# Designing a minibinder for a Bacillaceae response regulator receiver

The target is a response regulator receiver from Bacillaceae.

Target sequence: MKKIQSFVMTEEEMRTLSNSLEYAWKNDNTLDQLERQKVKILLRDLQSQLPAEPCAISNTLTYSEHKIFTLLLKGVTNIEIAKILYISANTVKSHTKSIYNKLGVENRVDLIIKYKNVEGL

Starting binder sequence: QPPLFPGGFGFRNYFVDGVVLPVPASMSEKEVQRIVNDPKRHRAAVEASLEISQLLLRILEKRGKPAAKLARSTRRMIRGRKRWLAAN

The two are predicted to dock like this:
């Protein structure tokens, strides 16, 4: 009976592979149809397993945006955010759009999914 | 040799006969054991893993410096699989 021992790629290796597959998907015209299918499947699997990239959120977001970002993660509505921070609802909406753009997400659900494991934020 | 592979969706790596064998993560350890104990199935799995790794190496080599470490690791795994296939 042959001995088997399982092991996994490091997070660094998975991110390198994911970035390389994404680059090939977008830019590599030499991949045939079967190869492109394999790349897409692998990319989906890797991205579903990777935690949100730990970015320097404090270096990306302004102080005001950071406060709003924290409340968005907690599920606080825009109206309640406006009340908590003593700003208009339109200001909250503007900051929320800026946060989405800076963090590469489209909406609150995407934001929460991407950052749900970020401690204390 | 790379460290732990995350569970869940995708692939899990096994070290068998000095060779890295990636299998679907949904495959149980008992199923992996049955495959590697059958010479024909073990050989077929190594052949399939070689094909995938050669595609990955092409992609990694085109990326250049950012993927150089992973490309070297992938190259070593490919050499191991080829050596195993020649002996089995």
């Amino acid at each position: 009976m042959k001995k088997i021992q399982s092991f996994v790629m490091t997070e660094e290796e998975m991110r390198t592979l994911s970035n390389s597959l994404e680059y090939a998907w977008k830019n590599d015209n030499t991949l045939d149809q079967l190869e492109r299918q394999k790349v897409k499947i692998l990319l989906r699997d890797l991205q579903s397993q990777l935690p949100a990239e730990p970015c320097a959120i404090s270096n990306t977001l302004t102080y005001s945006e950071h406060k709003i970002f924290t409340l968005l993660l907690k599920g606080v509505t825009n109206i309640e955010i406006a009340k908590i921070l003593y700003i208009s609802a339109n200001t909250v909406k503007s900051h929320t759009k800026s946060i989405y753009n800076k963090l590469g997400v489209e909406n609150r659900v995407d934001l929460i999914i991407k950052y749900k494991n970020v401690e204390g934020l | 040799q790379p460290p732990l592979f995350p569970g869940g969706f995708g692939f899990r790596n096994y070290f068998v006969d000095g060779v890295v064998l990636p299998v679907p993560a949904s495959m149980s350890e008992k199923e992996v054991q049955r495959i590697v104990n059958d010479p024909k199935r073990h050989r077929a799995a190594v052949e399939a893993s070689l094909e995938i790794s050669q595609l990955l190496l092409r992609i990694l080599e085109k990326r250049g410096k950012p993927a150089a470490k992973l490309a070297r690791s992938t190259r070593r795994m490919i050499r191991g699989r080829k050596r195993w296939l020649a002996a089995n």

All structures and binding changes here are computed from predicted interfaces; none is measured.

## Around the target's N-terminus and helices

Q: Binder Val16 rests against target Lys2 and Ile4, Glu29 against target Ile4, and Arg63 against target Ser20 and Tyr23. How does a variant with Val16Ile, Glu29Ser and Arg63Gln stack up against the starting baseline?

A: Behind it in predicted binding. Ile16 and Gln63 keep their partners, but the short Ser29 only grazes Ile4, and binder Asn37 loses target Met1 and Lys2. A looser grip on the N-terminus may be responsible.

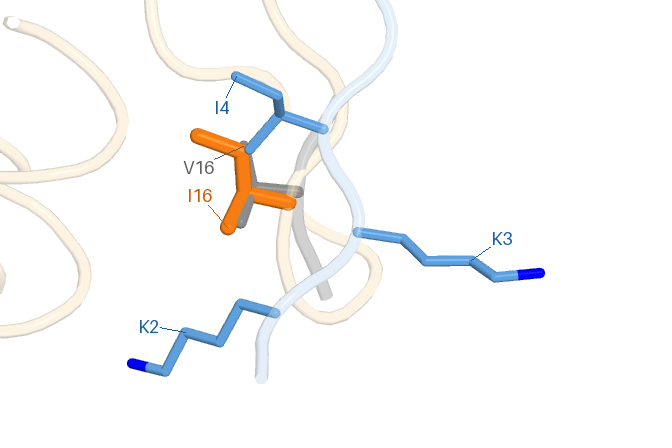
Val16Ile beside target Lys2, Lys3 and Ile4, with the old side chain gray, the new one orange and target residues blue. These views use one predicted model apiece and draw its polar contacts as dashes; the discussion ignores those that don't recur across predictions.

Q: Binder Glu51 forms a salt bridge with target Lys38, while Lys62 bridges to target Asp28 and hydrogen-bonds to Thr30. Do Glu51Leu and Lys62Arg compromise binding?

A: No, the variant is predicted to match the baseline, which stays. Arg62 preserves both polar interactions and lies against Asp28, while Leu51 has no lasting contact. The Lys38 bridge seems dispensable, unless arginine compensates.

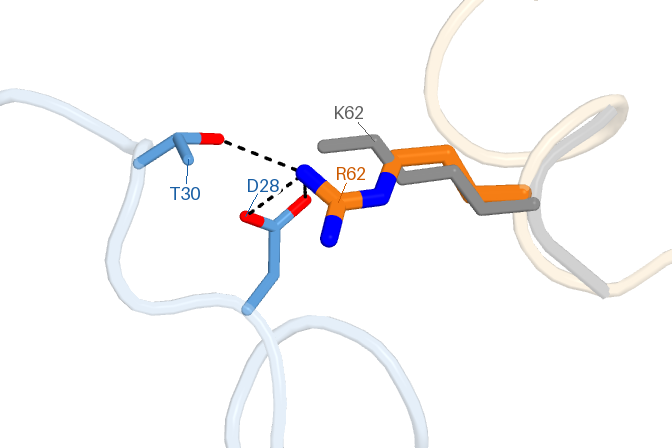
Lys62Arg with target Asp28 and Thr30.

Q: Binder Pro3 brushes target Val8, Phe5 has no stable partner, and Leu60 skims target Leu17 and Ser20. Do Pro3Ser, Phe5Asn and Leu60Tyr compromise recognition?

A: No, predicted recognition is about unchanged, and the baseline stays. Asn5 replaces residue 3 in brushing Val8. The larger Tyr60 settles against Leu17 and Ser20, but binder Ile59 loses target Leu21, perhaps cancelling the gain.

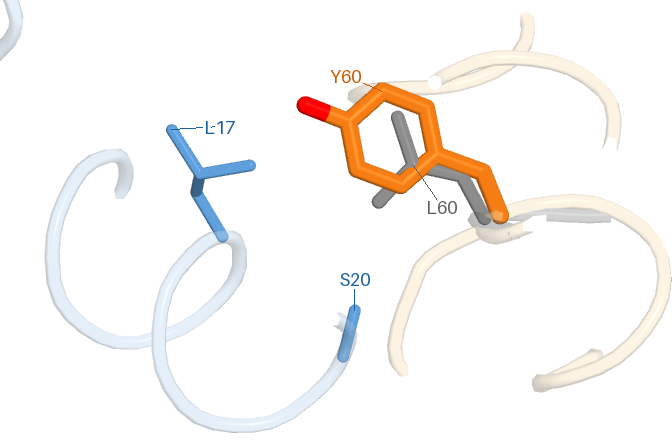
Leu60Tyr with target Leu17 and Ser20.

Q: Binder Leu4 grazes target Val8, Phe5 lacks a partner, and Glu51 pairs with target Lys38. Do Leu4Phe, Phe5Asn and Glu51Phe strengthen the binder's hold?

A: No, modelled binding stays roughly where it was, so none is kept. The new residues make no persistent contacts, and binder Leu55 also loses Lys38. Again, that salt bridge looks optional.

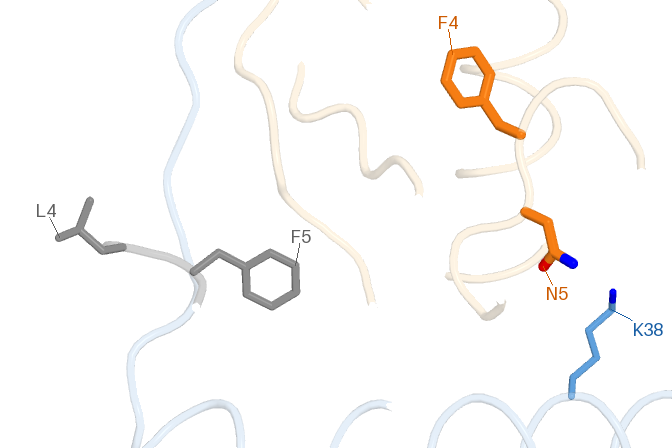
Leu4Phe and Phe5Asn, with the old binder laid onto the new pose and target Lys38 drawn.

Q: Binder Arg12 lies against target Ser6, Ile59 against target Ser20, Leu21 and Ala24, and Leu70 against target Glu13, Thr16 and Leu17. Are Arg12Glu, Ile59Glu and Leu70Ile bad news for binding?

A: Yes, predicted binding suffers badly, and no reliable bound arrangement emerges. Burying glutamate against leucine and alanine would be costly, but any of the three mutations could contribute.

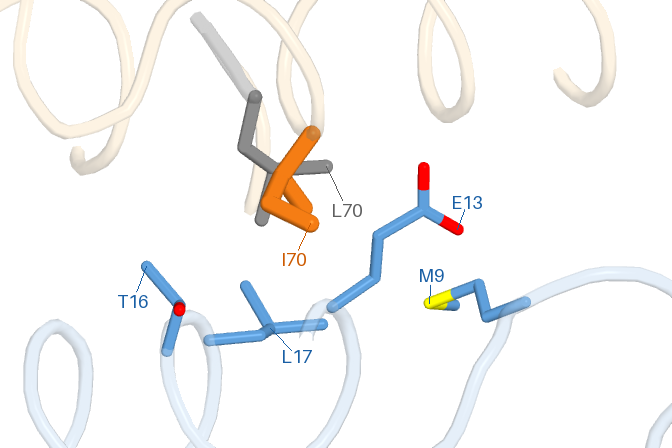
Leu70Ile with target Met9, Glu13, Thr16 and Leu17.

## The binder's opening loop, strand and helices

Q: Binder Pro2 skims target Val8 and Met9, Pro3 skims Val8, and Leu55 nestles against target Glu35 and Lys38. How does Pro2Asn with Pro3Val and Leu55Tyr compare with the baseline?

A: It falls behind in the prediction. Both loop positions lose their light contacts, and Tyr55 only brushes target Leu31, Glu35 and Val39. Binder Phe11 trades target Leu42 for Met9. The ring may fit poorly where leucine lay against the two charged side chains' carbon stems.

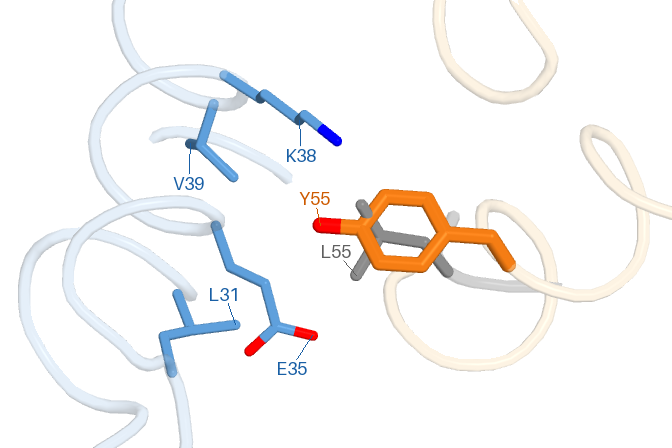
Leu55Tyr with target Leu31, Glu35, Lys38 and Val39.

Q: Binder Pro6 has no regular partner, Asn13 lies against target Phe7 and pairs with its backbone, and Pro66 grazes target Thr16. Do Pro6Leu, Asn13Leu and Pro66Leu compromise binding?

A: No, predicted binding improves, and this variant becomes the baseline. Leu6 gains a backbone hydrogen bond to target Gln49, Leu13 and Leu66 keep the old contacts, and binder Leu56 engages target Leu17. Replacing proline frees a backbone NH, and leucine suits a phenyl ring, so several mutations could be helping.

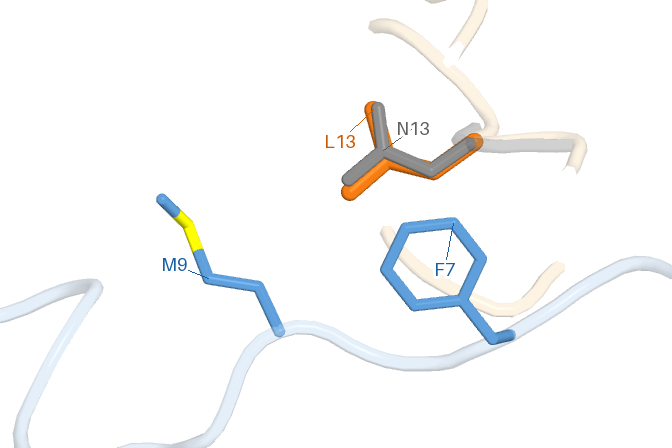
Asn13Leu with target Phe7 and Met9.

Q: Binder Leu4 brushes target Val8, and Leu70 sits against target Glu13, Thr16 and Leu17. Do Leu4Tyr and Leu70Ile compromise recognition?

A: Yes, predicted recognition is severely compromised. Tyr4 finds no partner, Ile70 keeps all three, and target Leu21 passes from binder Ile59 to Leu56. These shifts hardly explain so large a drop. Isoleucine branches close to the backbone, which might disturb how this helix sits.

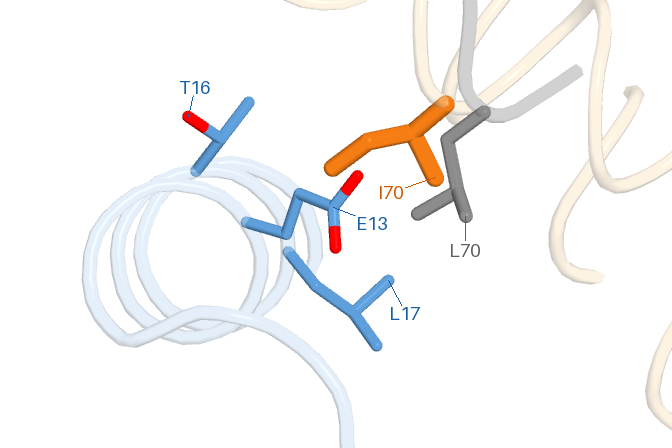
Leu70Ile with target Glu13, Thr16 and Leu17.

Q: Binder Leu4 skims target Val8, Gly10 makes a backbone hydrogen bond with target Asp45, and Leu13 pairs with target Phe7. Do Leu4Tyr, Gly10Lys and Leu13Val strengthen the hold?

A: No, computed binding weakens. Tyr4 is again unengaged, and Val13 retains Phe7. Lys10 bonds to target Gln49 instead of Asp45, while binder Phe9 picks up target Met14 and Gln49. Losing glycine's flexibility may reshape the loop, though Leu4Tyr, shared with the previous variant, is also suspect.

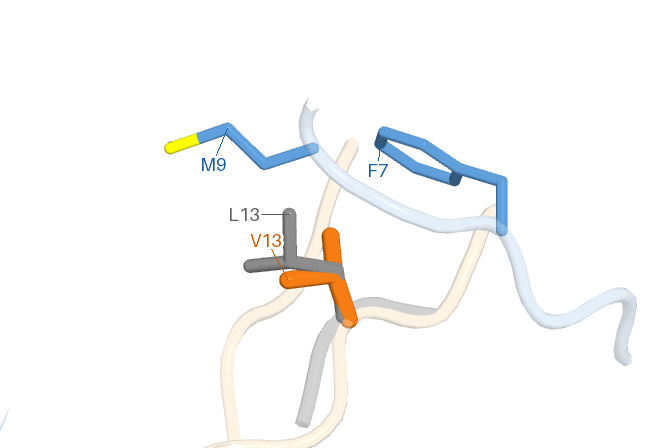
Leu13Val with target Phe7 and Met9.

## The target's helical face

Q: Binder Leu4 grazes target Val8, Ile59 covers target Ser20, Leu21 and Ala24, and Arg63 leans on target Ser20 and Tyr23. Do Leu4Ser, Ile59Leu and Arg63Ser spell trouble?

A: Yes, predicted binding drops sharply, with no dependable placement of the binder. Serine lacks arginine's reach, and leucine differs from isoleucine in shape, so this patch may need a close fit. No single mutation can be blamed.

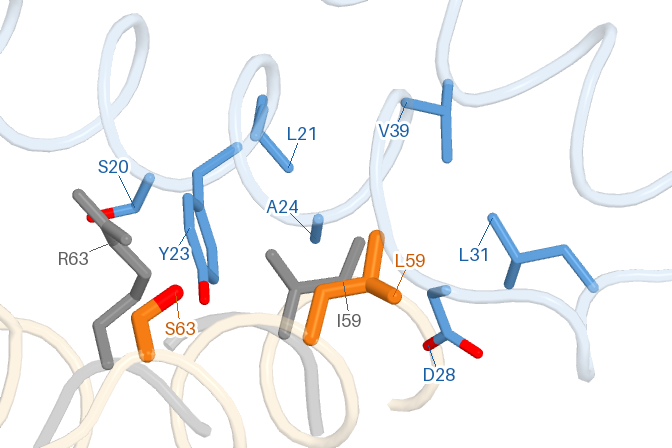
Ile59Leu and Arg63Ser with target Ser20, Leu21, Tyr23, Ala24 and nearby residues.

Q: Binder Val16 touches target Ile4, and Arg58 forms a salt bridge with target Glu35. Where do Val16Ile and Arg58Val land relative to the baseline?

A: Far behind it in predicted binding. Ile16 keeps Ile4, but valine cannot replace the charge pair. Binder Phe15 loses target Phe7, while Phe9 and Leu13 gain target Met14 and Met9, respectively. The broken bridge is a plausible cause, although Val16Ile has now appeared in two weaker variants.

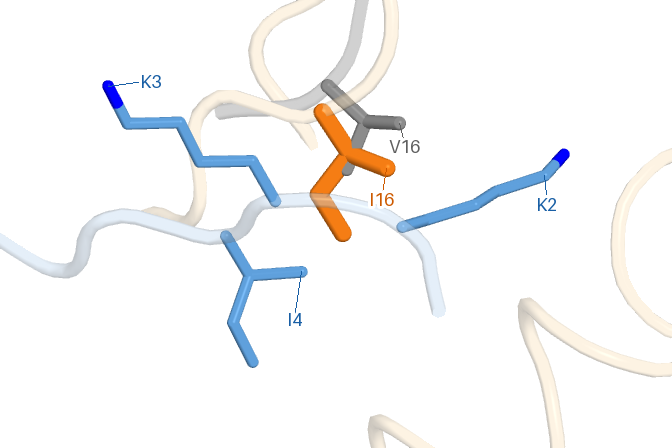
Val16Ile with target Lys2, Lys3 and Ile4.

Q: Binder Leu4 and Glu51 lightly touch target Val8 and Lys38, respectively, while Leu70 rests on target Glu13, Thr16 and Leu17. Do Leu4Pro, Glu51Tyr and Leu70Pro compromise binding?

A: Yes, heavily, according to the prediction, which yields no trustworthy complex. Position 51 has accepted large uncharged residues before. Proline interrupts helical hydrogen bonding, making Leu70Pro the likeliest, though unproven, cause.

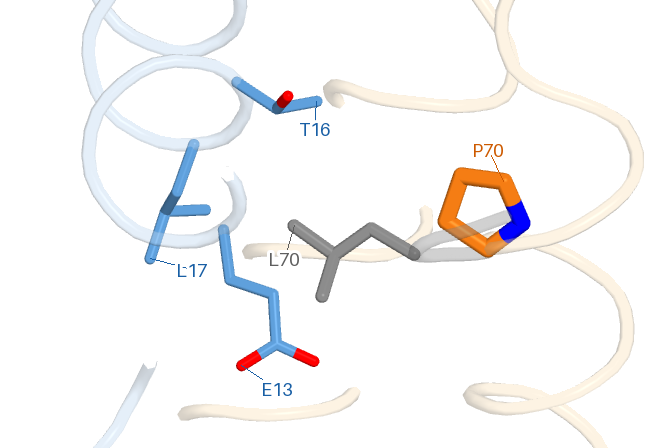
Leu70Pro with target Glu13, Thr16 and Leu17, the variant laid onto the earlier design's pose.

## The strand pairing and its surroundings

Q: Binder Phe15 pairs backbones with target Gln5 and touches target Phe7. Asn37 contacts target Met1 and hydrogen-bonds to the Lys2 backbone. Do Phe15Lys and Asn37Asp compromise recognition?

A: No, predicted recognition improves, and both join the baseline. Lys15 keeps the backbone pairing but loses Phe7, and Asp37 retains both interactions. The contacts do not explain the gain, though a negative charge may suit the target's lysine-rich N-terminus.

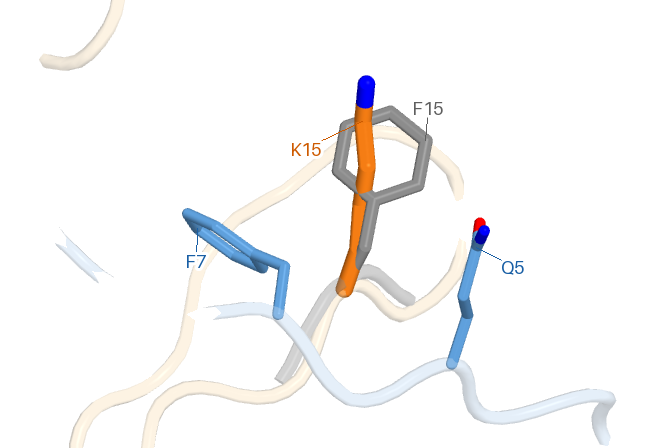
Phe15Lys with target Gln5 and Phe7.

Q: Binder Val16 meets target Lys2 and Ile4, Gln33 touches target Met1 and bonds to the Lys2 backbone, and Leu55 lies along target Glu35 and Lys38. Do Val16Tyr, Gln33Arg and Leu55Tyr tighten the hold?

A: No, modelled binding is much weaker. Tyr16 keeps its partners, but Arg33 abandons both for Ile4. Tyr55 loses Lys38, touches Glu35 and target Val39, and bonds to the Glu35 backbone. Binder Gly10, Val32 and Asp37 lose target Asp45, Ile4 and Met1, respectively. Added bulk, and positive charge near the target's lysines, may unsettle the fit.

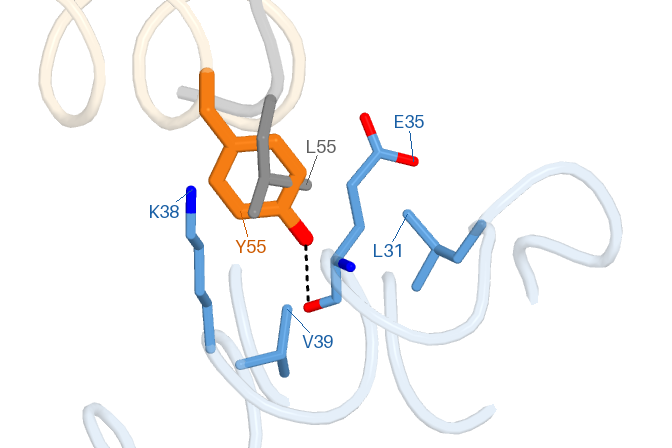
Leu55Tyr with target Leu31, Glu35, Lys38 and Val39.

## Around target Asp45 and Leu42

Q: Binder Phe9 brushes target Asp45 and Ser48, Asp17 forms a salt bridge with target Lys2, and Leu56 touches target Leu17. Are Phe9Lys, Asp17Glu and Leu56Ile bad news?

A: No, good news: predicted binding rises, and this is the new baseline. Lys9 makes a backbone hydrogen bond with Asp45. Ile56 keeps Leu17 and, along with binder Ile52, reaches target Leu42. Glu17 touches Lys2 without the bridge, and binder Val36 engages Lys2 as Val16 lets go. The loop bond and fuller hydrophobic packing may both help.

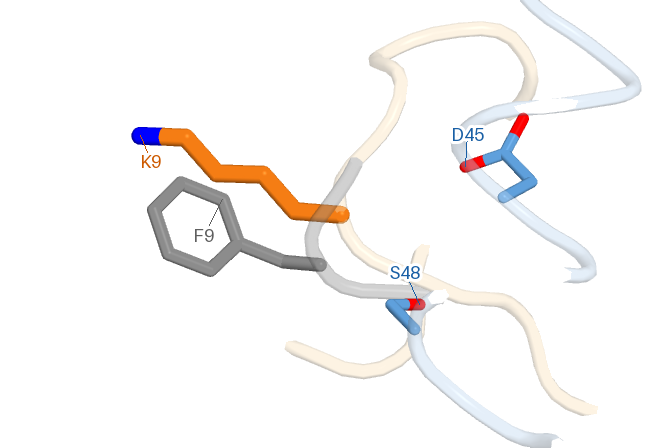
Phe9Lys with target Asp45 and Ser48.

Q: Binder Lys9 bonds through its backbone to target Asp45, and Glu17 rests against target Lys2. How do Lys9Glu and Glu17Asp measure up to the baseline?

A: Roughly level in predicted binding, so neither is adopted. Glu9 keeps the bond despite the reversed charge, suggesting that the backbone matters more. Asp17 restores the salt bridge, Lys2 swaps binder Val36 for Val16, and binder Leu6 gains target Ile41.

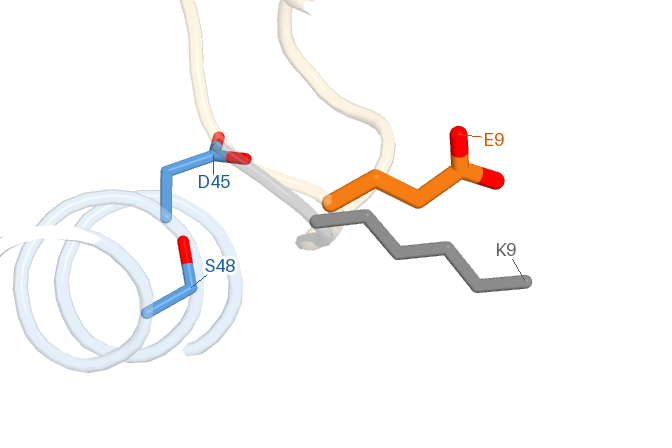
Lys9Glu with target Asp45 and Ser48.

Q: Binder Lys9 bonds to target Asp45, and Ile56 spans target Leu17 and Leu42. Do Lys9Phe and Ile56Met compromise binding?

A: Yes, predicted binding declines. Binder residues 8, 9 and 10 all lose their backbone bonds to Asp45, and Met56 retains only Leu17. The loop may prefer a polar residue at position 9, and isoleucine may fill its site better, but the effects cannot be separated.

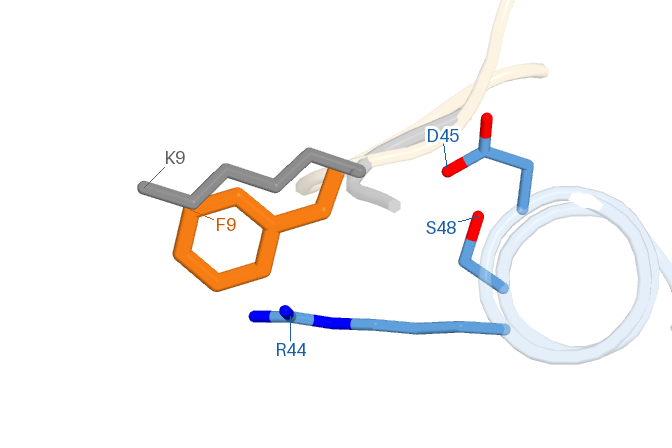
Lys9Phe with target Arg44, Asp45 and Ser48.

## What the target wants

The best design carries Pro6Leu, Phe9Lys, Asn13Leu, Phe15Lys, Asp17Glu, Asn37Asp, Leu56Ile and Pro66Leu. It is predicted to bind far better than the start, with a confidently modelled interface.

Final binder sequence: QPPLFLGGKGFRLYKVEGVVLPVPASMSEKEVQRIVDDPKRHRAAVEASLEISQLILRILEKRGKLAAKLARSTRRMIRGRKRWLAAN

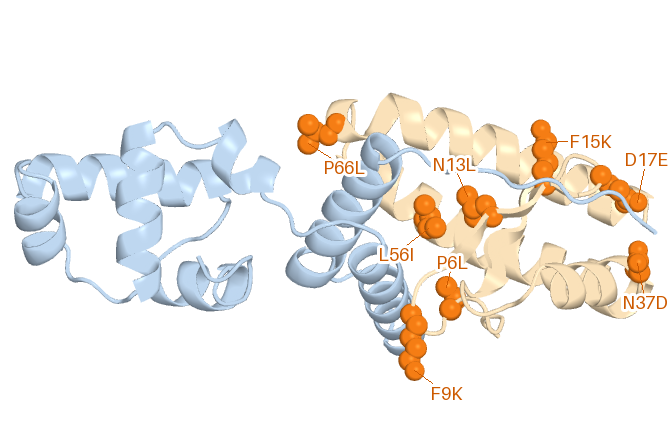
The final complex, with the target pale blue, the binder pale orange and side chains that differ from the start as orange spheres.

The predictions favor a binder strand whose residues 13 and 15 pair backbones with target Phe7 and Gln5, with Leu13 against Phe7 and Met9. Around the target's N-terminus, they favor compact Val16 beside Ile4, and Gln33 and Asp37 bonding to the Lys2 backbone. Binder residues 8 to 10 should offer backbone bonds to target Asp45, with glycine at 10 and either lysine or glutamate at 9.

Along the target's helices, they favor aliphatic binder side chains: Ile52 and Ile56 at Leu42, Leu55 at Glu35 and Lys38, Ile59 at Leu21 and Ala24, and Leu70 at Leu17. Long, positive side chains complete this face, with Arg58 pairing with target Glu35, lysine or arginine at 62 with target Asp28, and Arg63 lying against target Tyr23. Binder position 51 appears tolerant.

The predictions argue against tyrosine at binder position 55, larger residues at 16, losing the charge at 58, and replacing Ile59, Arg63 or Leu70. Because every variant combines mutations, each of these preferences remains an inference.